# Design review: a nanobody against a Streptomyces Mrr domain protein

The target was a restriction endonuclease type IV Mrr domain-containing protein from Streptomyces, possibly a single domain of it.

Target sequence: MYASVDDVITALGRGGFDCKVTLRNENKFGSDATCEVQHRQTTVYNKISVLSTSRFSRDEVGDSIATGRRAYGQTFVAAGNWFIWVSPSVYAHDMAAALPGSVVLEPLPLKEK

Starting nanobody, numbered sequentially along the chain: QVQLVESGGGLVQPGRSLRLSCAASGYTLSGNFVAWYRQAPGKQRELVASIILYDITRYADSVKGRFTISRDNGKNTVYLQMNSLKPEDTAVYYCNVFGLPYWGQGTQVTVSS

This is the structural model for those sequences.
């Protein structure tokens, strides 16, 4: 569990990824940020969301992640109360390696066929 | 304080067009994942269209080719252009930001002769 996007950014930095913040939002629902890592001669974007544990259950966090995988068709790195969209998605496993307890979650189809 | 306000709905004849707007205050939409959903009476809320970073878009099959999602980062607003409207498009339309579990009042779209 992380308290804010700053915890995620710190963990990435500890893993060798200096993620420079370009956008930040903070509110009663939690915090989110976009930050950029220079990795393998490219810019890797991390869109980070950390949901408030006082406002959301584990199931609600899981439902939010599933929505992102299904509604947006994207790859996420996730654990606990937080998730990251990593772009390009080929680098999702590299970011996950810096984030203890995280998993890489592949897209889900828009509707079950 | 975060607010999402949908507008632009109305009563129109089949075949006509409407443009919906989703304006945010207290929250930055640029760089975030935004989706339009709709809910007809007695039905589950369903995804209509989504937009992510780099303006990559996704559409439900029932609206593909007729609806276009776009954003104007300068106005902190996301749009849904709805062309060739059909009676089955009748619903309350909502915008939602991924990672932000907030729903506004929506905007009613009614398509009838």
């Amino acid at each position: 569990m992380y308290a804010s996007v700053d915890d995620v950014i710190t963990a990435l930095g500890r893993g060798g990824f200096d993620c420079k913040v370009t956008l930040r939002n903070e509110n009663k629902f939690g915090s989110d940020a976009t930050c950029e890592v220079q990795h393998r001669q490219t810019t890797v974007y991390n869109k980070i969301s950390v949901l408030s544990t006082s406002r959301f259950s584990r199931d609600e966090v899981g439902d939010s992640i599933a929505t992102g995988r299904r509604a947006y068709g994207q790859t996420f790195v996730a654990a606990g109360n937080w998730f990251i969209w990593v772009s390009p998605s080929v680098y999702a496993h590299d970011m996950a390696a810096a984030l203890p307890g995280s998993v890489v979650l592949e897209p889900l189809p828009l509707k079950e066929k | 304080q975060v607010q999402l306000v949908e507008s632009g709905g109305g009563l129109v004849q089949p075949g006509r067009s409407l443009r919906l707007s989703c304006a945010a205050s207290g929250y930055t939409l640029s760089g975030n994942f935004v989706a339009w959903y709709r809910q007809a009476p007695g039905k589950q809320r369903e995804l209509v269209a989504s937009i992510i970073l780099y303006d990559i878009t996704r559409y439900a099959d029932s609206v593909k080719g007729r609806f276009t999602i776009s954003r104007d980062n300068g106005k902190n607003t996301v749009y849904l252009q709805m062309n060739s409207l059909k009676p089955e498009d009748t619903a309350v339309y909502y915008c939602n930001v991924f990672g932000l579990p907030y729903w506004g009042q929506g905007t009613q779209v009614t398509v009838s002769s």

All structures and binding outcomes here were predicted by computation, and none were measured.

## 1. R58Y

R58, in the binder's CDR2, hydrogen-bonded to the backbone of target R70 and lay against Y72, both in a helix. With tyrosine in its place, the variant came out behind the starting design in the prediction. It could not be placed reliably on the target. A rigid ring probably could not reproduce arginine's flexible reach to the backbone, and the starting design remained the template.

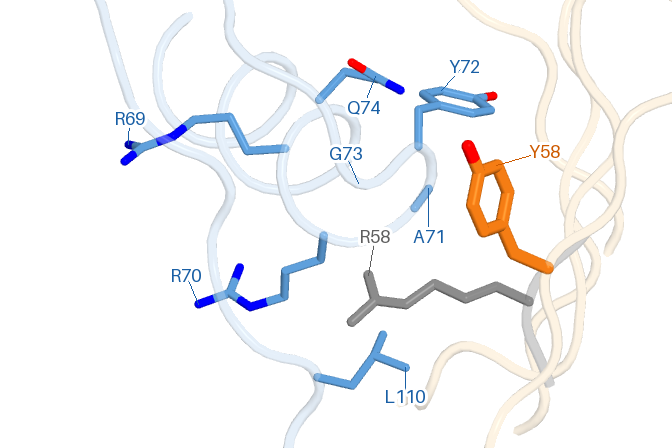
R58Y near target R70, A71 and Y72, with the old side chain gray, the new one orange and target residues blue. Each close-up shows one of several predicted models, with close polar atoms joined by dashes; the text counts only contacts that most of the models share.

## 2. S30R and G99L

S30 in CDR1 only grazed target L23, while G99 in CDR3 had faint contact with target S49, L51, S64 and F83. The double replacement was predicted to bind far more tightly and became the template.

R30 remained peripheral, but L99 settled against target L51 and F83. Binder G31 gained a backbone hydrogen bond to target K47, and binder I52 and Y54 reached target W85, although V2 and Y27 lost contacts. Leucine covering a hydrophobic patch was the likeliest explanation, but neither replacement was tested alone.

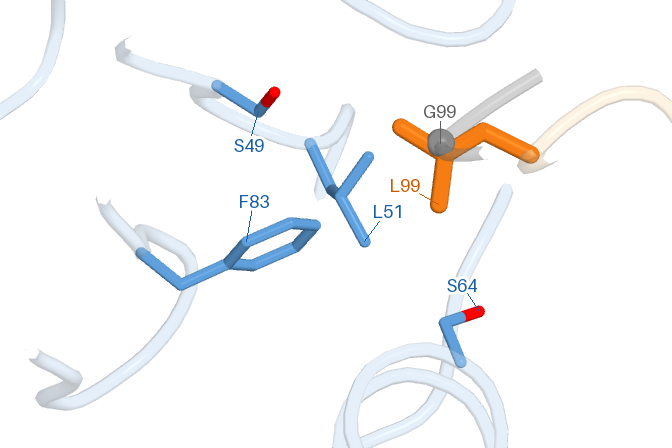
G99L among target S49, L51, S64 and F83.

## 3. S50D and Y54K

In CDR2, S50 hydrogen-bonded to the backbone of target A71 and touched Y72. Binder Y54 rested on the target's strand residues Y45 and W85. This variant fell far behind the template in the prediction.

The binder shifted. D50 bonded to target Y72 instead of A71, K54 kept only Y45, and binder F33 and A35 lost their packing against Y72. Aspartate may have been a poor partner for a backbone carbonyl, though lysine could also have contributed.

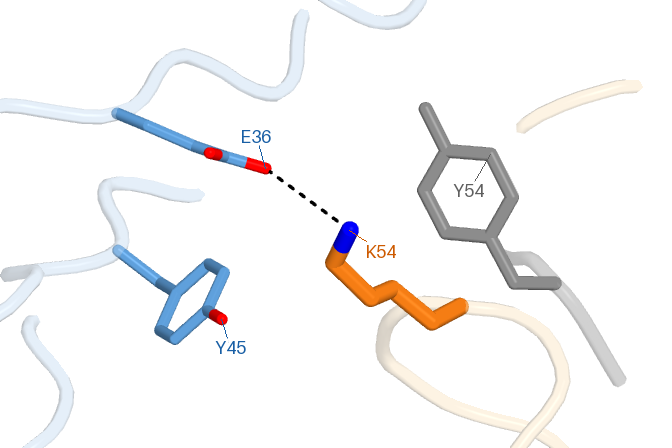
Y54K beside target E36 and Y45, with the old binder laid onto the new pose.

## 4. Y54N and F98Y

The template's Y54 touched target Y45 and W85, and its CDR3 residue F98 lay against target S64, T67, G68, Y72 and F83. The variant came out ahead in the prediction, and both replacements were carried forward.

Y98 kept those contacts, added target F76 and hydrogen-bonded to the backbone of S64. Binder A35 regained a backbone bond to target Y72, while N54 made no consistent contact. Tyrosine plausibly helped by adding a polar anchor to an already well-seated ring, but its share could not be separated from that of Y54N.

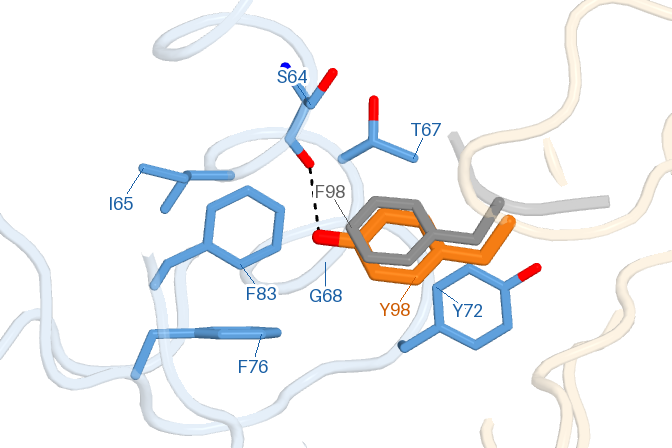
F98Y beside target S64, T67, G68, Y72, F76 and F83.

## 5. Y98D and Y102V

Y98 held its backbone bond to target S64 and nestled between the helix and the strand residues F76 and F83. Y102, also in CDR3, merely brushed target F29. Predicted binding was weaker with this pair, so the template stood.

D98 retained only a faint contact with F83. V102 reached target F29 and F56, and binder L99 picked up a backbone bond to S64. These gains apparently did not compensate for exchanging a large ring for a short, charged group in hydrophobic surroundings.

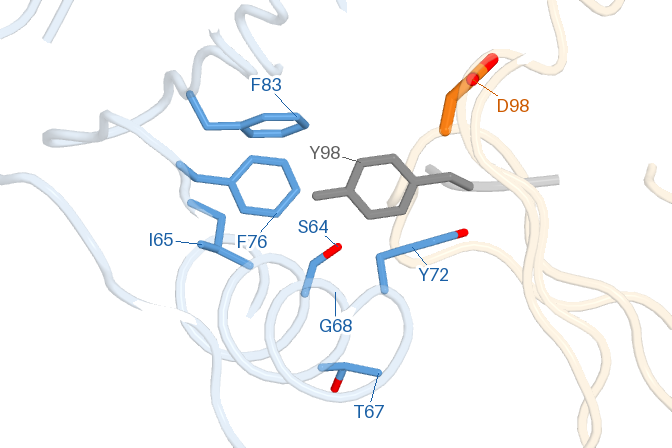
Y98D beside target S64, T67, G68, Y72, F76 and F83.

## 6. A35S and R58K

A35 in CDR1 touched target Y72 and bonded to it through the backbone. Binder R58 now hydrogen-bonded to the backbones of target R70 and L108 and lay along G73 and L110. The prediction put this variant far behind.

S35 still touched and bonded to Y72. K58 contacted target A71, Y72 and L110 but made neither of arginine's hydrogen bonds. This suggested that the branched guanidinium group mattered beyond its positive charge, although a cost from the more polar S35 could not be excluded.

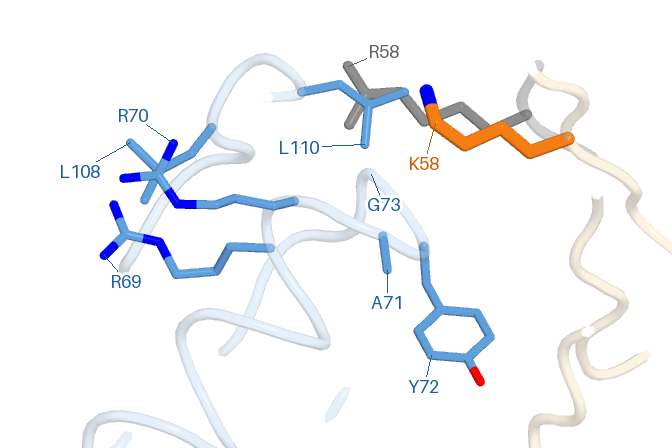
R58K near target R70, A71, Y72, G73, L108 and L110.

## 7. Y27R

Y27 in CDR1 had touched target N25 and D32 at the start but made no lasting contact in the template. With arginine there, the variant was predicted to bind more tightly, and it became the new template.

R27 lay against target N25 and hydrogen-bonded to the backbone of E26. Its length and hydrogen-bond donors probably suited this polar strand better than the idle ring had.

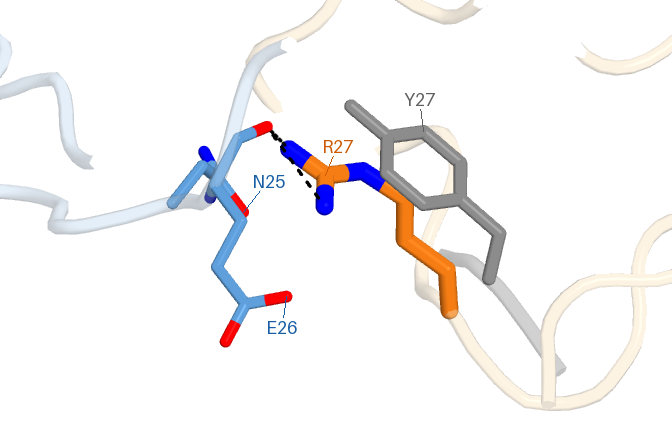
Y27R next to target N25 and E26.

## 8. F33S and Y59N

F33 in CDR1 contacted target K47, Y72 and W85, whereas Y59 in CDR2 only skimmed target L110. This variant was predicted to bind far more weakly, and no dependable complex emerged. Losing F33 was the more plausible cause, since serine could not span the gap between the target's helix and sheet, but Y59N was not examined separately.

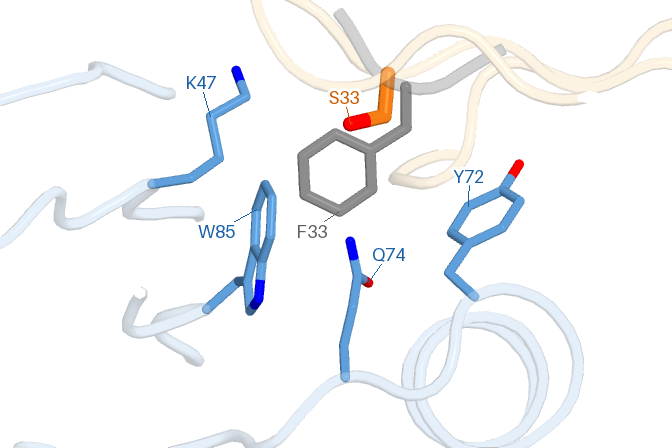
F33S among target K47, Y72, Q74 and W85.

## 9. S50Q and N54D

S50 still bonded to the backbone of target A71 beside Y72. In the current template, binder N54 touched target W85 and hydrogen-bonded to S87. Together, the replacements came out far behind in the prediction.

The binding mode was too uncertain to read contacts from. Glutamine may have crowded a site suited to serine, or aspartate may have been unwelcome beside W85. Both substitutes for S50 had now fared badly, though each came with a change at 54.

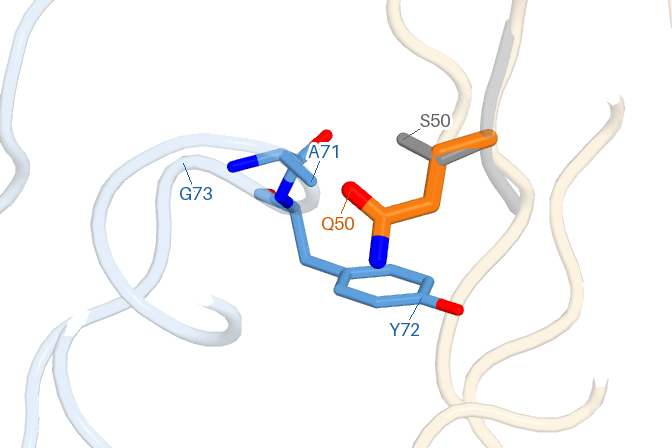
S50Q near target A71, Y72 and G73, with the variant laid onto the template's pose.

## 10. I52F and Y98F

I52 in CDR2 fitted against target Y72, Q74 and W85, and binder Y98 anchored its hydroxyl on the backbone of target S64. Much weaker binding was predicted for this variant, which found no convincing position on the target. Earlier templates had accommodated F98, so crowding by F52 was a reasonable suspect, perhaps compounded by the missing hydroxyl.

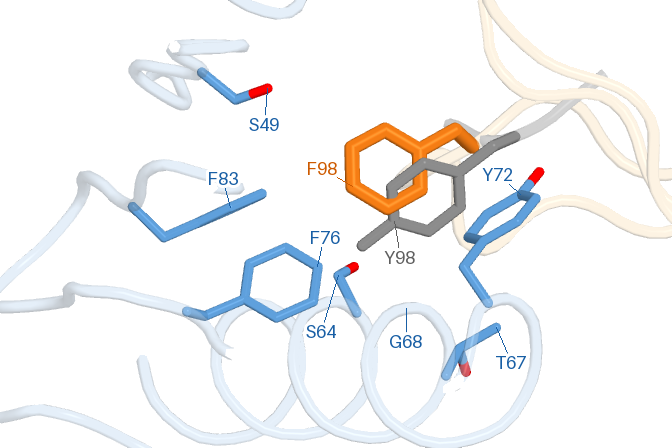
Y98F beside target S49, S64, T67, G68, Y72, F76 and F83.

## 11. G31W

G31 in CDR1 made a backbone hydrogen bond to target K47. Tryptophan at this position left the variant far behind in the prediction.

W31 touched target L23, T34 and Y45, but the K47 bond disappeared. So did the bond from binder R27 to target E26 and the contacts of binder L99 and L100 with target N27. Glycine probably allowed a close backbone approach that the bulky indole prevented.

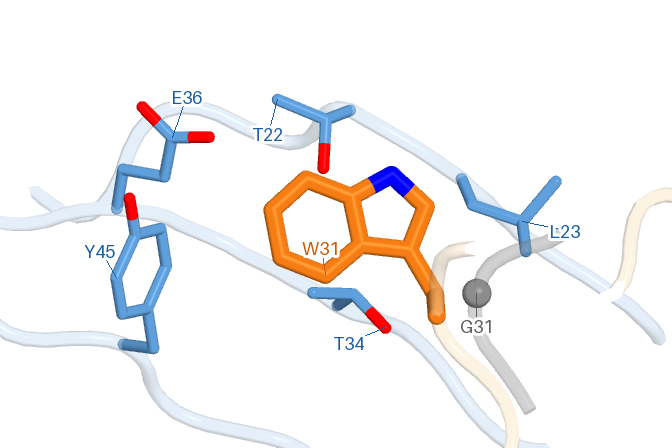
G31W among target T22, L23, T34, E36 and Y45.

## 12. I51F and L99F

I51 in CDR2 had only marginal contact with target Y72. Binder L99 touched target N27 and F83 and shared a backbone-to-backbone hydrogen bond with K28. The variant bearing both phenylalanines was predicted to bind far more weakly.

No trustworthy pose was available to explain this. F99 may have been too large for leucine's space, or F51 may have disturbed the nanobody's own packing beneath CDR2.

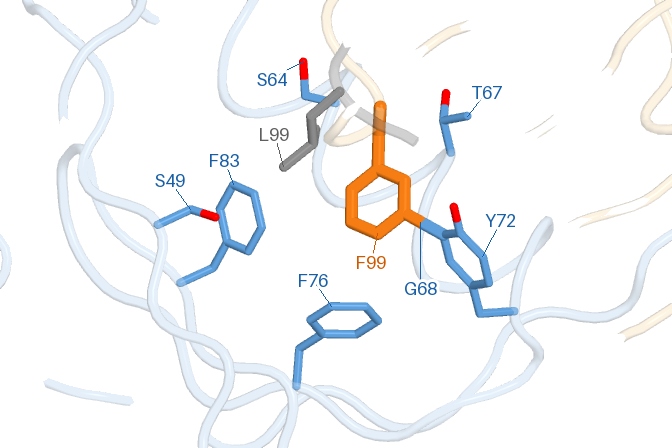
L99F near target S49, S64, T67, G68, Y72, F76 and F83.

## 13. L53G and L99G

L53 in CDR2 leaned on target W85, while L99 in CDR3 contacted target N27, K28 and F83. Replacing both with glycine put the variant far behind in the prediction and left its placement unresolved. The pair removed hydrophobic surface from two loops and probably loosened them. The result was consistent with a role for L99 in variant 2, without isolating it.

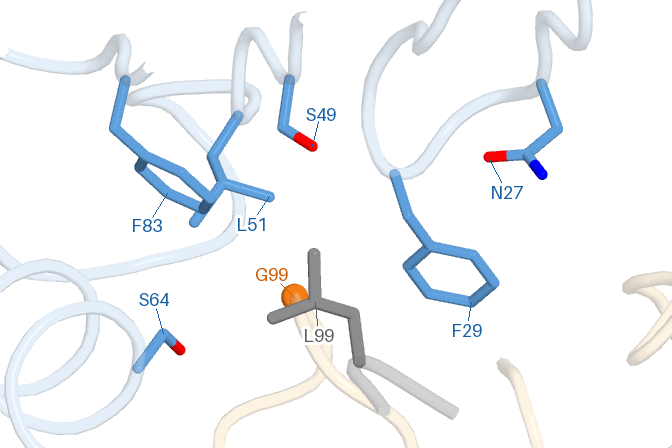
L99G among target N27, F29, S49, L51, S64 and F83.

## 14. L53Y

Here the only replacement was at L53, whose contact was target W85. The tyrosine variant came out behind the template in the prediction.

Y53 touched the same tryptophan and gained no further partner. Elsewhere, binder R27 formed a salt bridge with target D32, and binder R58 lost target G73. These small changes did not clearly explain the outcome.

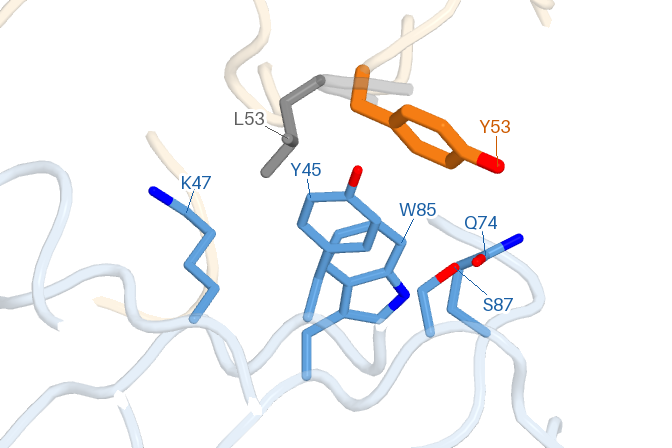
L53Y near target Y45, K47, Q74, W85 and S87.

## 15. Y98F and L99I

In the template, Y98 bonded to the backbone of target S64, and its neighbour L99 engaged target N27, K28 and F83. These two conservative replacements were predicted to weaken binding greatly.

F98 kept the ring contacts and added target F83 but lacked the hydrogen bond. I99 touched target L51, F56, S64 and F83 while losing N27 and K28. Binder L100 also lost target N27, and binder R27 traded its E26 bond for a salt bridge with target D32. Extra hydrophobic contact apparently could not replace the backbone bonds, though either replacement might have dominated.

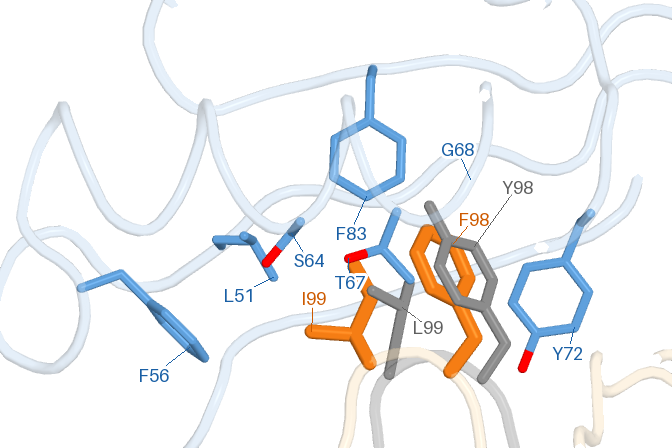
Y98F and L99I beside target L51, F56, S64, T67, G68, Y72 and F83.

## 16. I52N

I52 bridged target Y72, Q74 and W85. With asparagine, a residue of similar size, the variant was predicted to bind far more weakly.

N52 hydrogen-bonded to Q74 but lost both aromatic partners. Binder F33, R27 and L99 also lost contacts with target K47, E26 and N27, respectively. One new polar bond seemed a poor exchange for a hydrophobic side chain fitted between two rings.

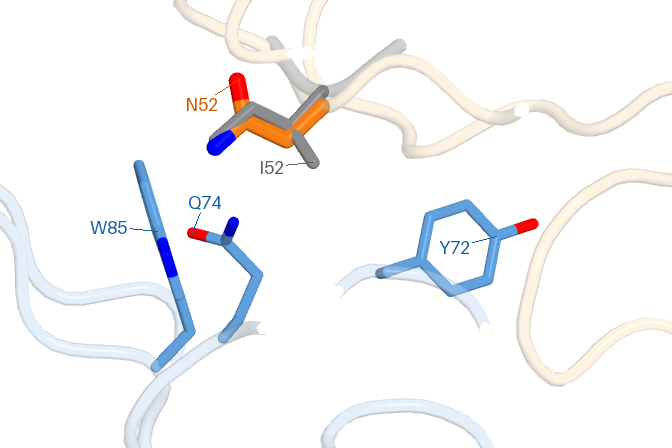
I52N among target Y72, Q74 and W85.

## What the predictions favored

The best design was variant 7, carrying Y27R, S30R, Y54N, F98Y and G99L. It came out far ahead of the start in the prediction, with a confidently modelled interface.

Final sequence: QVQLVESGGGLVQPGRSLRLSCAASGRTLRGNFVAWYRQAPGKQRELVASIILNDITRYADSVKGRFTISRDNGKNTVYLQMNSLKPEDTAVYYCNVYLLPYWGQGTQVTVSS

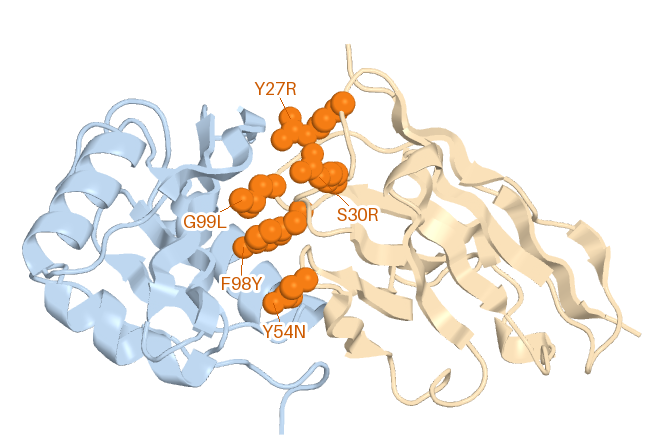
The final complex, with the target pale blue, the binder pale orange and side chains that differ from the start as orange spheres.

The predictions favored closely fitted hydrophobic residues around target Y72, F83 and W85: on the binder, an aromatic F33, an aliphatic I52, and leucines at 53 and 99. Y98 supplied both a ring against the helix and a hydroxyl for the backbone of target S64.

Around this core, they favored hydrogen bonds to the target's backbone. Binder R27 reached E26, R58 reached R70 and L108, and the small S50 reached A71. Glycine at 31 let the binder's own backbone approach target K47. Binder A35 and framework L47 completed the contacts with the helix, while R30 and N54 had no separately demonstrated benefit.

Single replacements argued against bulk at binder position 31, polarity at 52, and tyrosine at 53 or 58. Paired replacements, less decisively, argued against shrinking F33, enlarging or charging S50, exchanging R58 for lysine, or altering Y98 and L99. New contacts generally did not improve predicted binding when they came at the expense of the aromatic core or the backbone hydrogen bonds.